How does an antibody grip a surface where leucines and isoleucine lie among lysines, carboxylates and exposed backbone? It has to cover the greasy parts without leaving polar groups buried and unpaired. That was the problem posed by this site on a CheY-like chemotaxis protein from Leeuwenhoekiella.

The target sequence: MPETPTTLSVLAVDDNKLNLILLSQLLKLLGLSSDLAYSGAEAIEKAKFNDYQVIFMDIHMPEIDGFMATQEIRKYNQDVLIFALSADTTKPAIQKGLKSGMNAYLSKPITKDRLVAVLKEYLGDAIISLSA

The starting antibody Fv: VH: EVQLVESGGGLIQPGGSLRLSCAASGFTSSFGSMSWVRQAPGKGLEWVSVILNLGSTKYADSVKGRFTISRDNSKNTLYLQMSSLRAEDTAVYYCARRKGIALAYWGQGTMVTVSS VL: DIQMTQSPFTLSASVGDRVTITCRASQSIDDFLNWYQQKPGKAPKLLIYATDILHSGVPSRFSGSESGTDFTLTISSLQPEDFATYYCQQYYRNPYTFGQGTKVEIK

Predicted starting complex, target first:
């Protein structure tokens, strides 16, 4: 049987470079890499011209926040998985994320275990090659 | 405008095999999560199978080992290969596609009748 | 597997009535509860997702709420086009199970 691919087309979005470094390191522990975007506008542009399967979307960004970026991406891509990242885990914030088109709303700081759990739920066990 | 169209249903004897197709159009990605949901005459909706964004599959216990979900991304088409069919598999089979956390897109269904 | 139990199975009502349909999850599913409407001979249509968010084009007479593991669909003033069968579905964990359905009929 051919093995499931070990690569996943991922975009990580955060206006804070240190947050992107942390997330990239966690993804590398899972055998995954990502493209980076440092603003909502850059995220929209990259998502328009690339076929990402997963986007990790920071919420609080200047000018175009994660909710607005998600809404724009959903105008032309209903299938990409968009996971919010935010320190604000109040029910109204989570509901706003889901209404904008997000598939999950993850708390900051993201842990390896939480990252693994959400990827397995939406992509299946075999796509995350922890030992392959 | 997005559209899902099922085909391949019909009358088949128990033990027989049948392949359902679902043609998807108007979607910008061929990778979206897609599901089969069935409905026996006069009964409720029953989830049957899902193929996730990157090809992992899951099945209801009632169909494991008999049904195979697959997808041809180049044709934007979902398949359900059914074998060892039983009378209780008689149903309308719907193709559905996820938006966010819900099945927002549905086809009109194709009828499978398993009867001797 | 997460069991979804709907009640009532059948409900008779008149145009203008307030209609309430209940769906109980066998465990916590957070807000991951969807409602679908199905008319005879037609495919289901998404009505509400994430407990209380109306899908595009759904009239405001439809609303959703929750209390613990009990979820409620309400139609504030029933219209002729609302006579249909309603299904809840949890979307918290695979397999994404449906309730048995509630048929809303003309009294």
């Amino acid at each position: 049987m051919p093995e499931t691919p070990t690569t996943l087309s991922v975009l990580a979005v955060d206006d804070n470079k240190l947050n992107l470094i942390l997330l990239s390191q966690l993804l590398k522990l899972l055998g995954l890499s990502s493209d980076l975007a440092y603003s909502g506008a850059e995220a929209i542009e990259k998502a328009k011209f690339n076929d990402y399967q997963v986007i990790f979307m920071d919420i609080h960004m200047p000018e175009i926040d994660g909710f607005m970026a998600t809404q724009e991406i959903r105008k032309y891509n209903q299938d990409v998985l968009i996971f919010a990242l935010s320190a604000d885990t109040t029910k109204p914030a989570i509901q706003k994320g889901l209404k904008s088109g997000m598939n999950a709303y993850l708390s900051k700081p993201i842990t390896k275990d939480r990252l693994v759990a959400v990827l397995k739920e939406y992509l299946g066990d075999a796509i995350i090659s922890l030992s392959a | 405008e997005v559209q899902l169209v099922e085909s391949g249903g019909g009358l088949i004897q128990p033990g027989g095999s049948l392949r359902l197709s679902c043609a998807a159009s108007g979607f910008t990605s061929s990778f979206g999560s897609m599901s089969w949901v069935r409905q026996a005459p006069g009964k409720g909706l029953e989830w049957v199978s899902v193929i996730l964004n990157l090809g992992s599959t899951k099945y209801a216990d009632s169909v494991k080992g008999r049904f195979t979900i697959s997808r041809d991304n180049s044709k934007n088409t979902l398949y359900l290969q059914m074998s060892s069919l039983r009378a209780e598999d008689t149903a309308v089979y719907y193709c559905a596609r996820r938006k966010g956390i819900a099945l927002a897109y549905w086809g009109q269904g194709t009828m499978v009748t398993v009867s001797s | 597997d997460i069991q979804m139990t709907q009640s009532p199975f059948t409900l008779s009502a008149s145009v203008g009535d307030r209609v309430t349909i209940t769906c109980r999850a066998s465990q916590s599913i957070d807000d991951f509860l969807n409602w679908y409407q199905q008319k005879p001979g037609k495919a289901p249509k998404l009505l509400i997702y994430a407990t209380d968010i109306l899908h595009s084009g759904v009239p405001s007479r439809f609303s959703g709420s929750e209390s613990g593991t009990d979820f409620t669909l309400t139609i504030s003033s029933l219209q002729p086009e609302d006579f249909a069968t309603y299904y809840c579905q949890q979307y918290y964990r695979n397999p994404y199970t449906f309730g048995q359905g509630t048929k809303v009929e003309i009294k």

I will call the heavy and light chains HC and LC, each numbered sequentially rather than by an antibody scheme. Every structure and every shift in binding here was computed, and none was measured. A script made each mutant from the best design so far, the incumbent.

## LC position 53

The first mutant changed LC I to D at position 53, and predicted binding was sharply reduced. The isoleucine, in CDR-L2, had rested against target K99. The antibody now adopted a different pose, with the aspartate grazing target F49. Nonpolar contact with the lysine's stalk may have mattered more than an opposite charge.

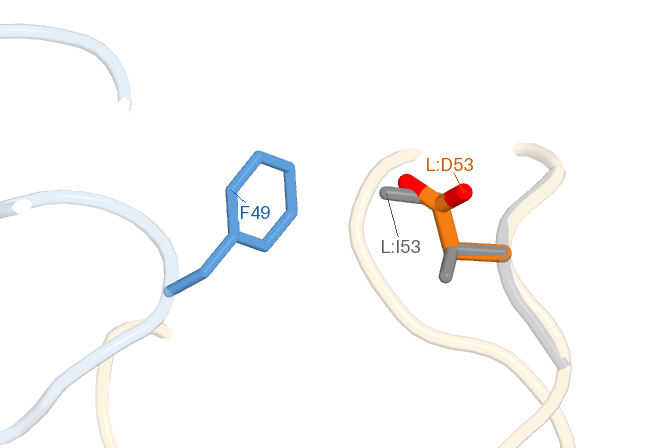
LC I to D at position 53 near target F49, with the old binder laid onto the new pose, the old side chain gray, the new orange and target residues blue. These views use one predicted model apiece and draw its polar contacts as dashes; the text follows the consensus of the predictions, so the two can differ.

## HC position 29

With HC S to K at position 29, predicted binding was essentially unchanged. The CDR-H1 serine had lain against target D79, whereas the lysine only brushed target D51. Despite the nearby acids, no salt bridge appeared. The starting design remained the incumbent.

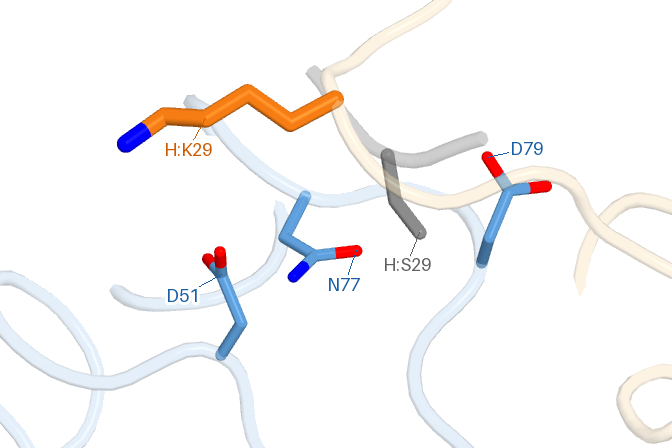
HC S to K at position 29, with target D51, N77 and D79.

## HC position 98

Changing HC R to V at position 98 was disfavored by the calculation. This CDR-H3 arginine had leaned on target Y122. Valine, probably too short to reach that ring, just skimmed target D79. A new contact between HC N53 and target L123 did not compensate.

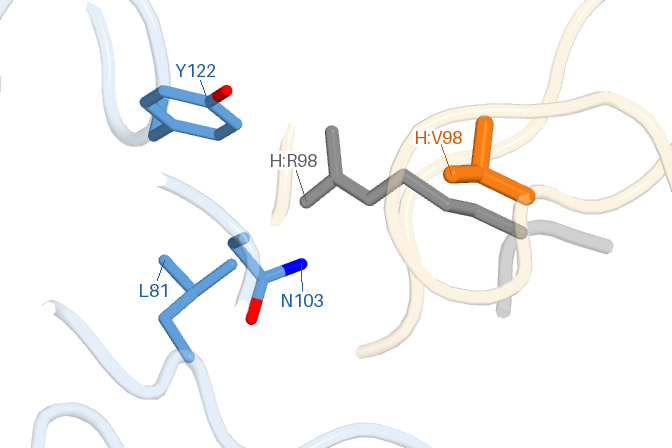
HC R to V at position 98, with target L81, N103 and Y122.

## LC position 50

Next came LC A to I at position 50, which the calculation strongly disfavored. The CDR-L2 alanine had sat lightly against target Q95 and L98. The mutant could not be placed reliably, so crowding against that helix is only a guess.

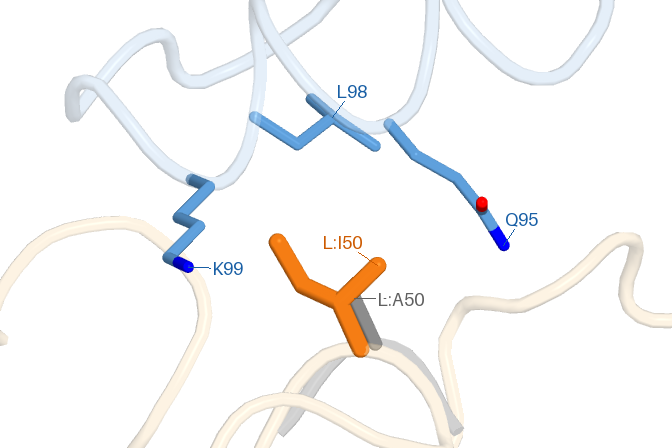
LC A to I at position 50, with target Q95, L98 and K99.

## HC positions 56 and 100

This mutant combined HC S to D at position 56 with HC G to Q at position 100, and predicted binding was improved. In CDR-H2, the serine had hydrogen-bonded to the backbone of target L123; the aspartate instead met target G124 and bonded to the backbone of target D125.

In CDR-H3, the glutamine kept glycine's backbone hydrogen bond to target N103. It also lay along target G101 and M102 and bonded to the backbone of target L98 and M102. An amide suits the exposed backbone where a helix ends, but neither change was tested alone. Both entered the incumbent.

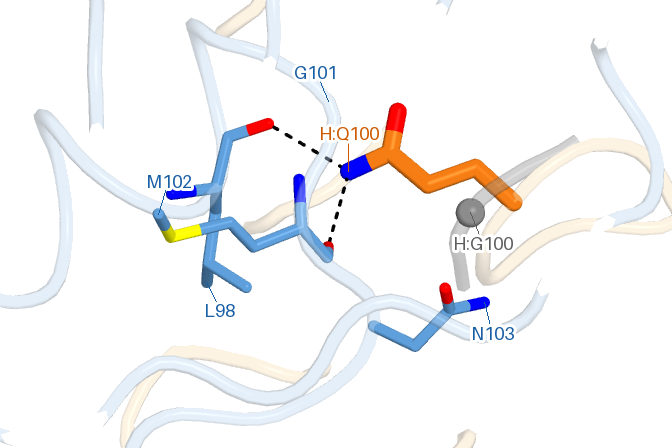
HC G to Q at position 100, with target L98, G101, M102 and N103.

## HC position 29 and LC position 96

Pairing HC S to W at position 29 with LC Y to W at position 96 greatly reduced predicted binding. The serine had touched target D79, and the CDR-L3 tyrosine had hydrogen-bonded to target E121. No trustworthy pose emerged, and either bulky indole could have been responsible.

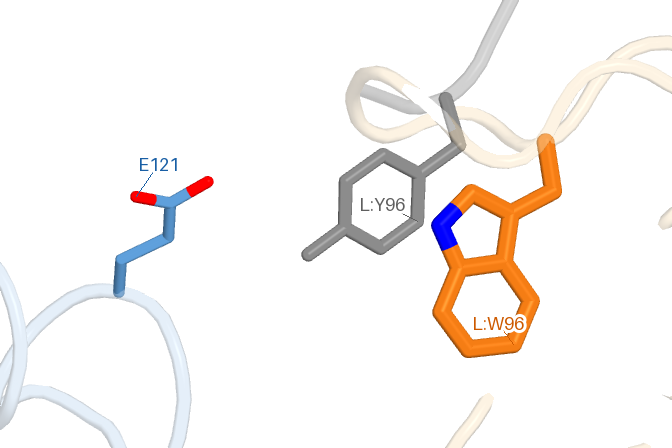
LC Y to W at position 96, with target E121.

## HC position 54

For HC L to F at position 54, predicted binding was reduced. The CDR-H2 leucine had nestled against target L8, L123 and I127. Phenylalanine kept target L8 and I127 but exchanged L123 for Q53. A flat ring perhaps fitted this hydrophobic patch less well.

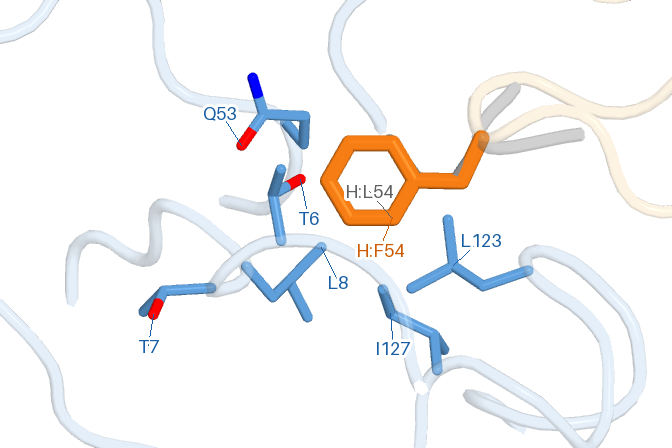
HC L to F at position 54, with target L8, Q53, L123 and I127.

## LC position 96

The calculation heavily disfavored LC Y to H at position 96. Histidine still hydrogen-bonded to target E121, but HC I101 lost target N103, while LC D31 and A50 lost their contacts with target Q95. Keeping the bond with a shorter side chain may have pulled the interface out of register.

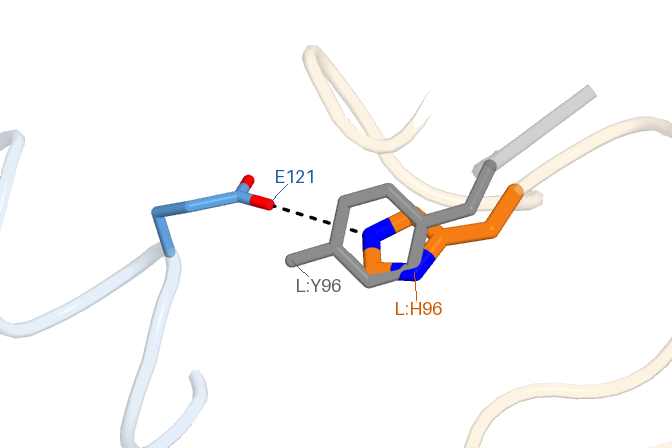
LC Y to H at position 96, with target E121.

## HC position 29

Changing HC S to D at position 29 reduced predicted binding by a wide margin. Like serine, the aspartate lay against target D79, and HC Q100 slipped off target M102. Repulsion between neighboring carboxylates would explain why this position tolerated lysine but not an acid.

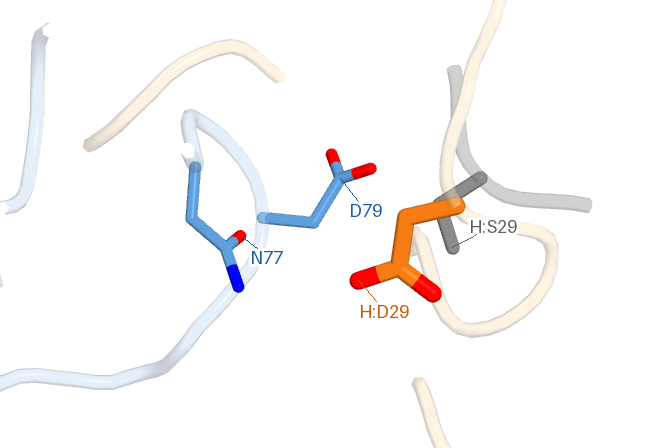
HC S to D at position 29, with target N77 and D79.

## HC position 29 and LC position 53

Together, HC S to N at position 29 and LC I to D at position 53 were disfavored by the calculation. Asparagine preserved the contact with target D79. The isoleucine had covered target L98 and K99, whereas aspartate scarcely reached K99.

Nearby, LC D52 traded its hydrogen bond with target Q95 for a salt bridge to target K99. LC A50 also lost its bond to target Q95, while LC D31 gained one. The result echoed the first mutant, though the asparagine's share was unknown.

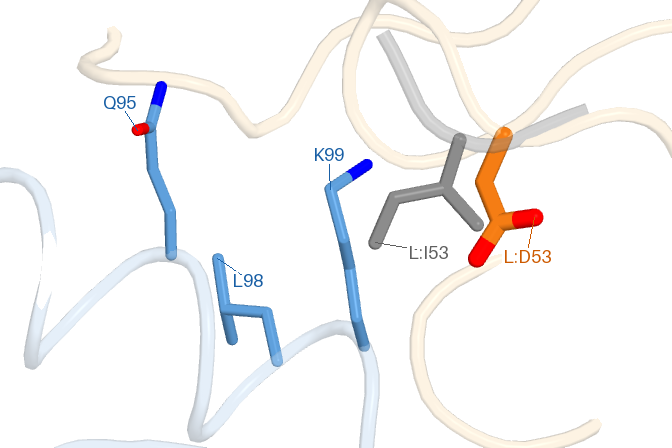
LC I to D at position 53, with target Q95, L98 and K99.

## LC position 93

Predicted binding was reduced by LC R to S at position 93. Both residues made only glancing contact with target E121 from CDR-L3. However, LC N94 lost its hydrogen bond to that glutamate, and LC D31 left target Q95. The arginine may have helped through electrostatic attraction or by supporting its loop.

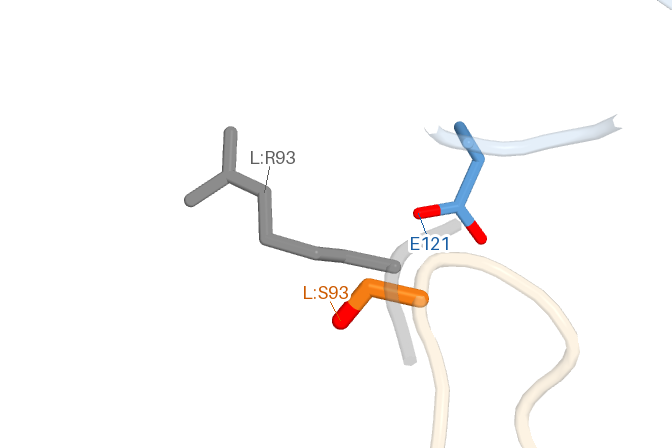
LC R to S at position 93, with target E121.

## LC position 93

Changing LC R to N at position 93 was also disfavored by the calculation. Asparagine formed a hydrogen bond to target E121, which arginine had merely brushed, yet LC D31 again left target Q95. Both replacements removed a positive charge near an acid, and a neutral hydrogen bond apparently could not replace it.

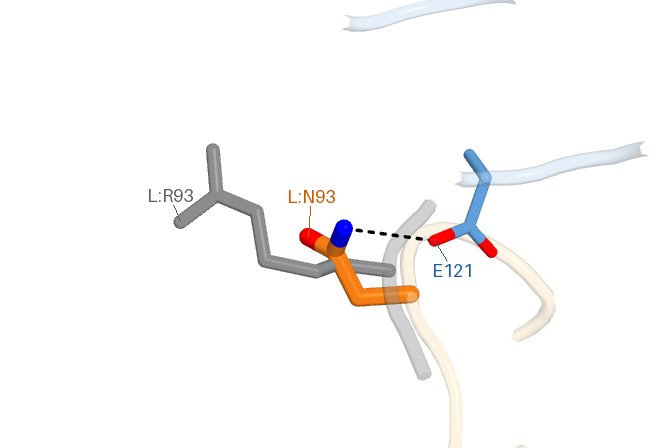
LC R to N at position 93, with target E121.

## LC position 31

With LC D to S at position 31, predicted binding was improved. The CDR-L1 aspartate had pressed against target Q95, while serine only lightly touched target K91 and Q95. The contacts did not explain the gain, although a neutral hydroxyl is easier to strip of water than a carboxylate. The serine joined the incumbent.

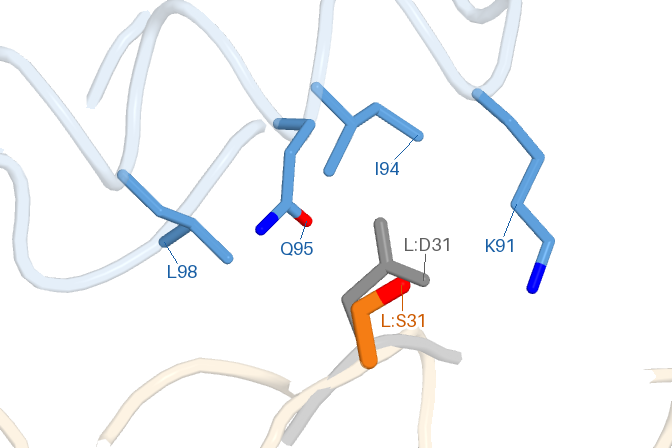
LC D to S at position 31, with target K91, I94, Q95 and L98.

## HC position 99

The change of HC K to T at position 99 greatly reduced predicted binding. Lysine and threonine alike hardly reached target Q78, so the contacts offered no explanation. A β-branched residue might have altered the shape of CDR-H3.

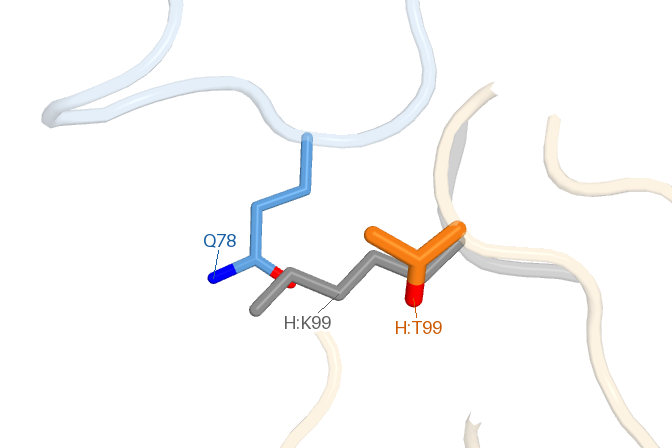
HC K to T at position 99, with target Q78.

## LC position 52

The calculation favored LC D to S at position 52. Serine kept the aspartate's hydrogen bond to target Q95, plausibly at a lower desolvation cost. Elsewhere, HC L54 gained contact with target T4, including a backbone hydrogen bond, which may also have contributed. This mutant became the incumbent.

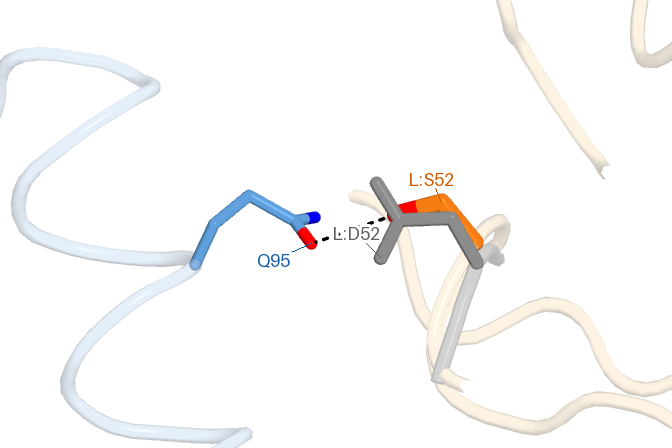
LC D to S at position 52, with target Q95.

## HC position 54 and LC position 32

Combining HC L to I at position 54 with LC F to K at position 32 was strongly disfavored by the calculation. Isoleucine held target L123 and I127 but gave up leucine's contacts with target T4, P5 and Q53. The CDR-L1 phenylalanine had covered target L98 and N103; lysine found no stable partner, and LC A50 also lost target L98. Uncovering that leucine probably hurt, but the changes were not separated.

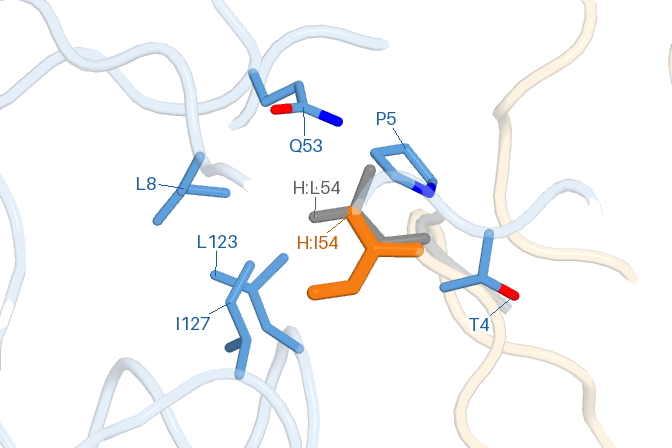
HC L to I at position 54, with target T4, P5, Q53, L123 and I127.

## HC positions 54 and 98

When HC L to I at position 54 came with HC R to Q at position 98, predicted binding was reduced. Isoleucine retained target Q53, L123 and I127 and reached target L8, but again lost target T4 and P5. Glutamine skimmed target D79 and N103, where arginine had skimmed target D79, L81 and Y122. Either change could have carried the penalty.

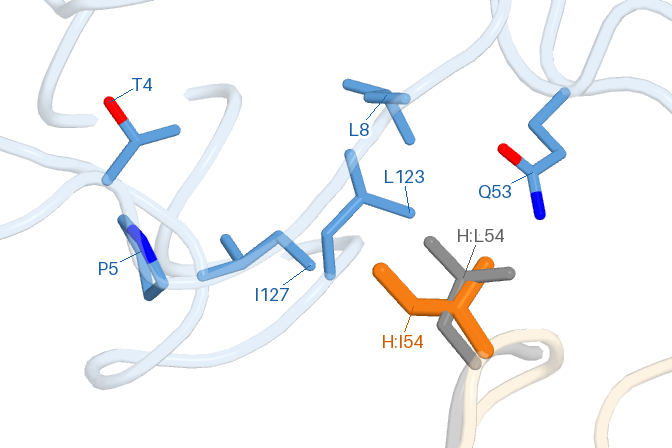
HC L to I at position 54, with target T4, P5, L8, Q53, L123 and I127.

## What the site asked for

The best design carried HC D56 and Q100 with LC S31 and S52. Its predicted binding was greatly improved over the start, and its interface was modelled with confidence.

Its sequence: VH: EVQLVESGGGLIQPGGSLRLSCAASGFTSSFGSMSWVRQAPGKGLEWVSVILNLGDTKYADSVKGRFTISRDNSKNTLYLQMSSLRAEDTAVYYCARRKQIALAYWGQGTMVTVSS VL: DIQMTQSPFTLSASVGDRVTITCRASQSIDSFLNWYQQKPGKAPKLLIYATSILHSGVPSRFSGSESGTDFTLTISSLQPEDFATYYCQQYYRNPYTFGQGTKVEIK

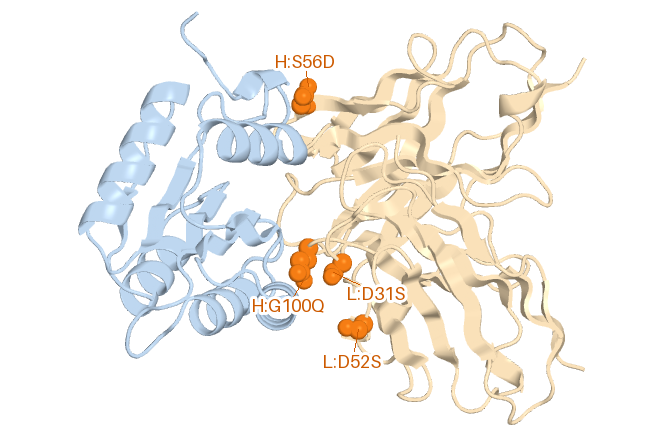
The final complex, with the target pale blue, the binder pale orange and side chains that differ from the start as orange spheres.

The predictions favored nonpolar cover in two places: HC L54 and L52 at the patch around target L123, and LC F32, A50 and I53 with HC I101 around target L98. They favored HC D56 and Q100, as a pair, for bonding to exposed target backbone. Beside target Q95 they preferred small neutral hydroxyls to acids, and LC S31 and S52 both hydrogen-bonded to it in the final model.

At target E121, the calculation preferred LC Y96, with LC N94 also bonding and LC R93 nearby. It favored keeping HC R98 and K99 despite their slight contacts. Salt bridges from HC R97 to target D79 and LC E66 to target K91 were present at both start and finish, but were never tested.

By these predictions, the things to avoid were acids at HC 29 and LC 53, a bulky branched residue at LC 50, an aromatic ring at HC 54, and swapping the CDR3 basic residues for shorter neutral ones.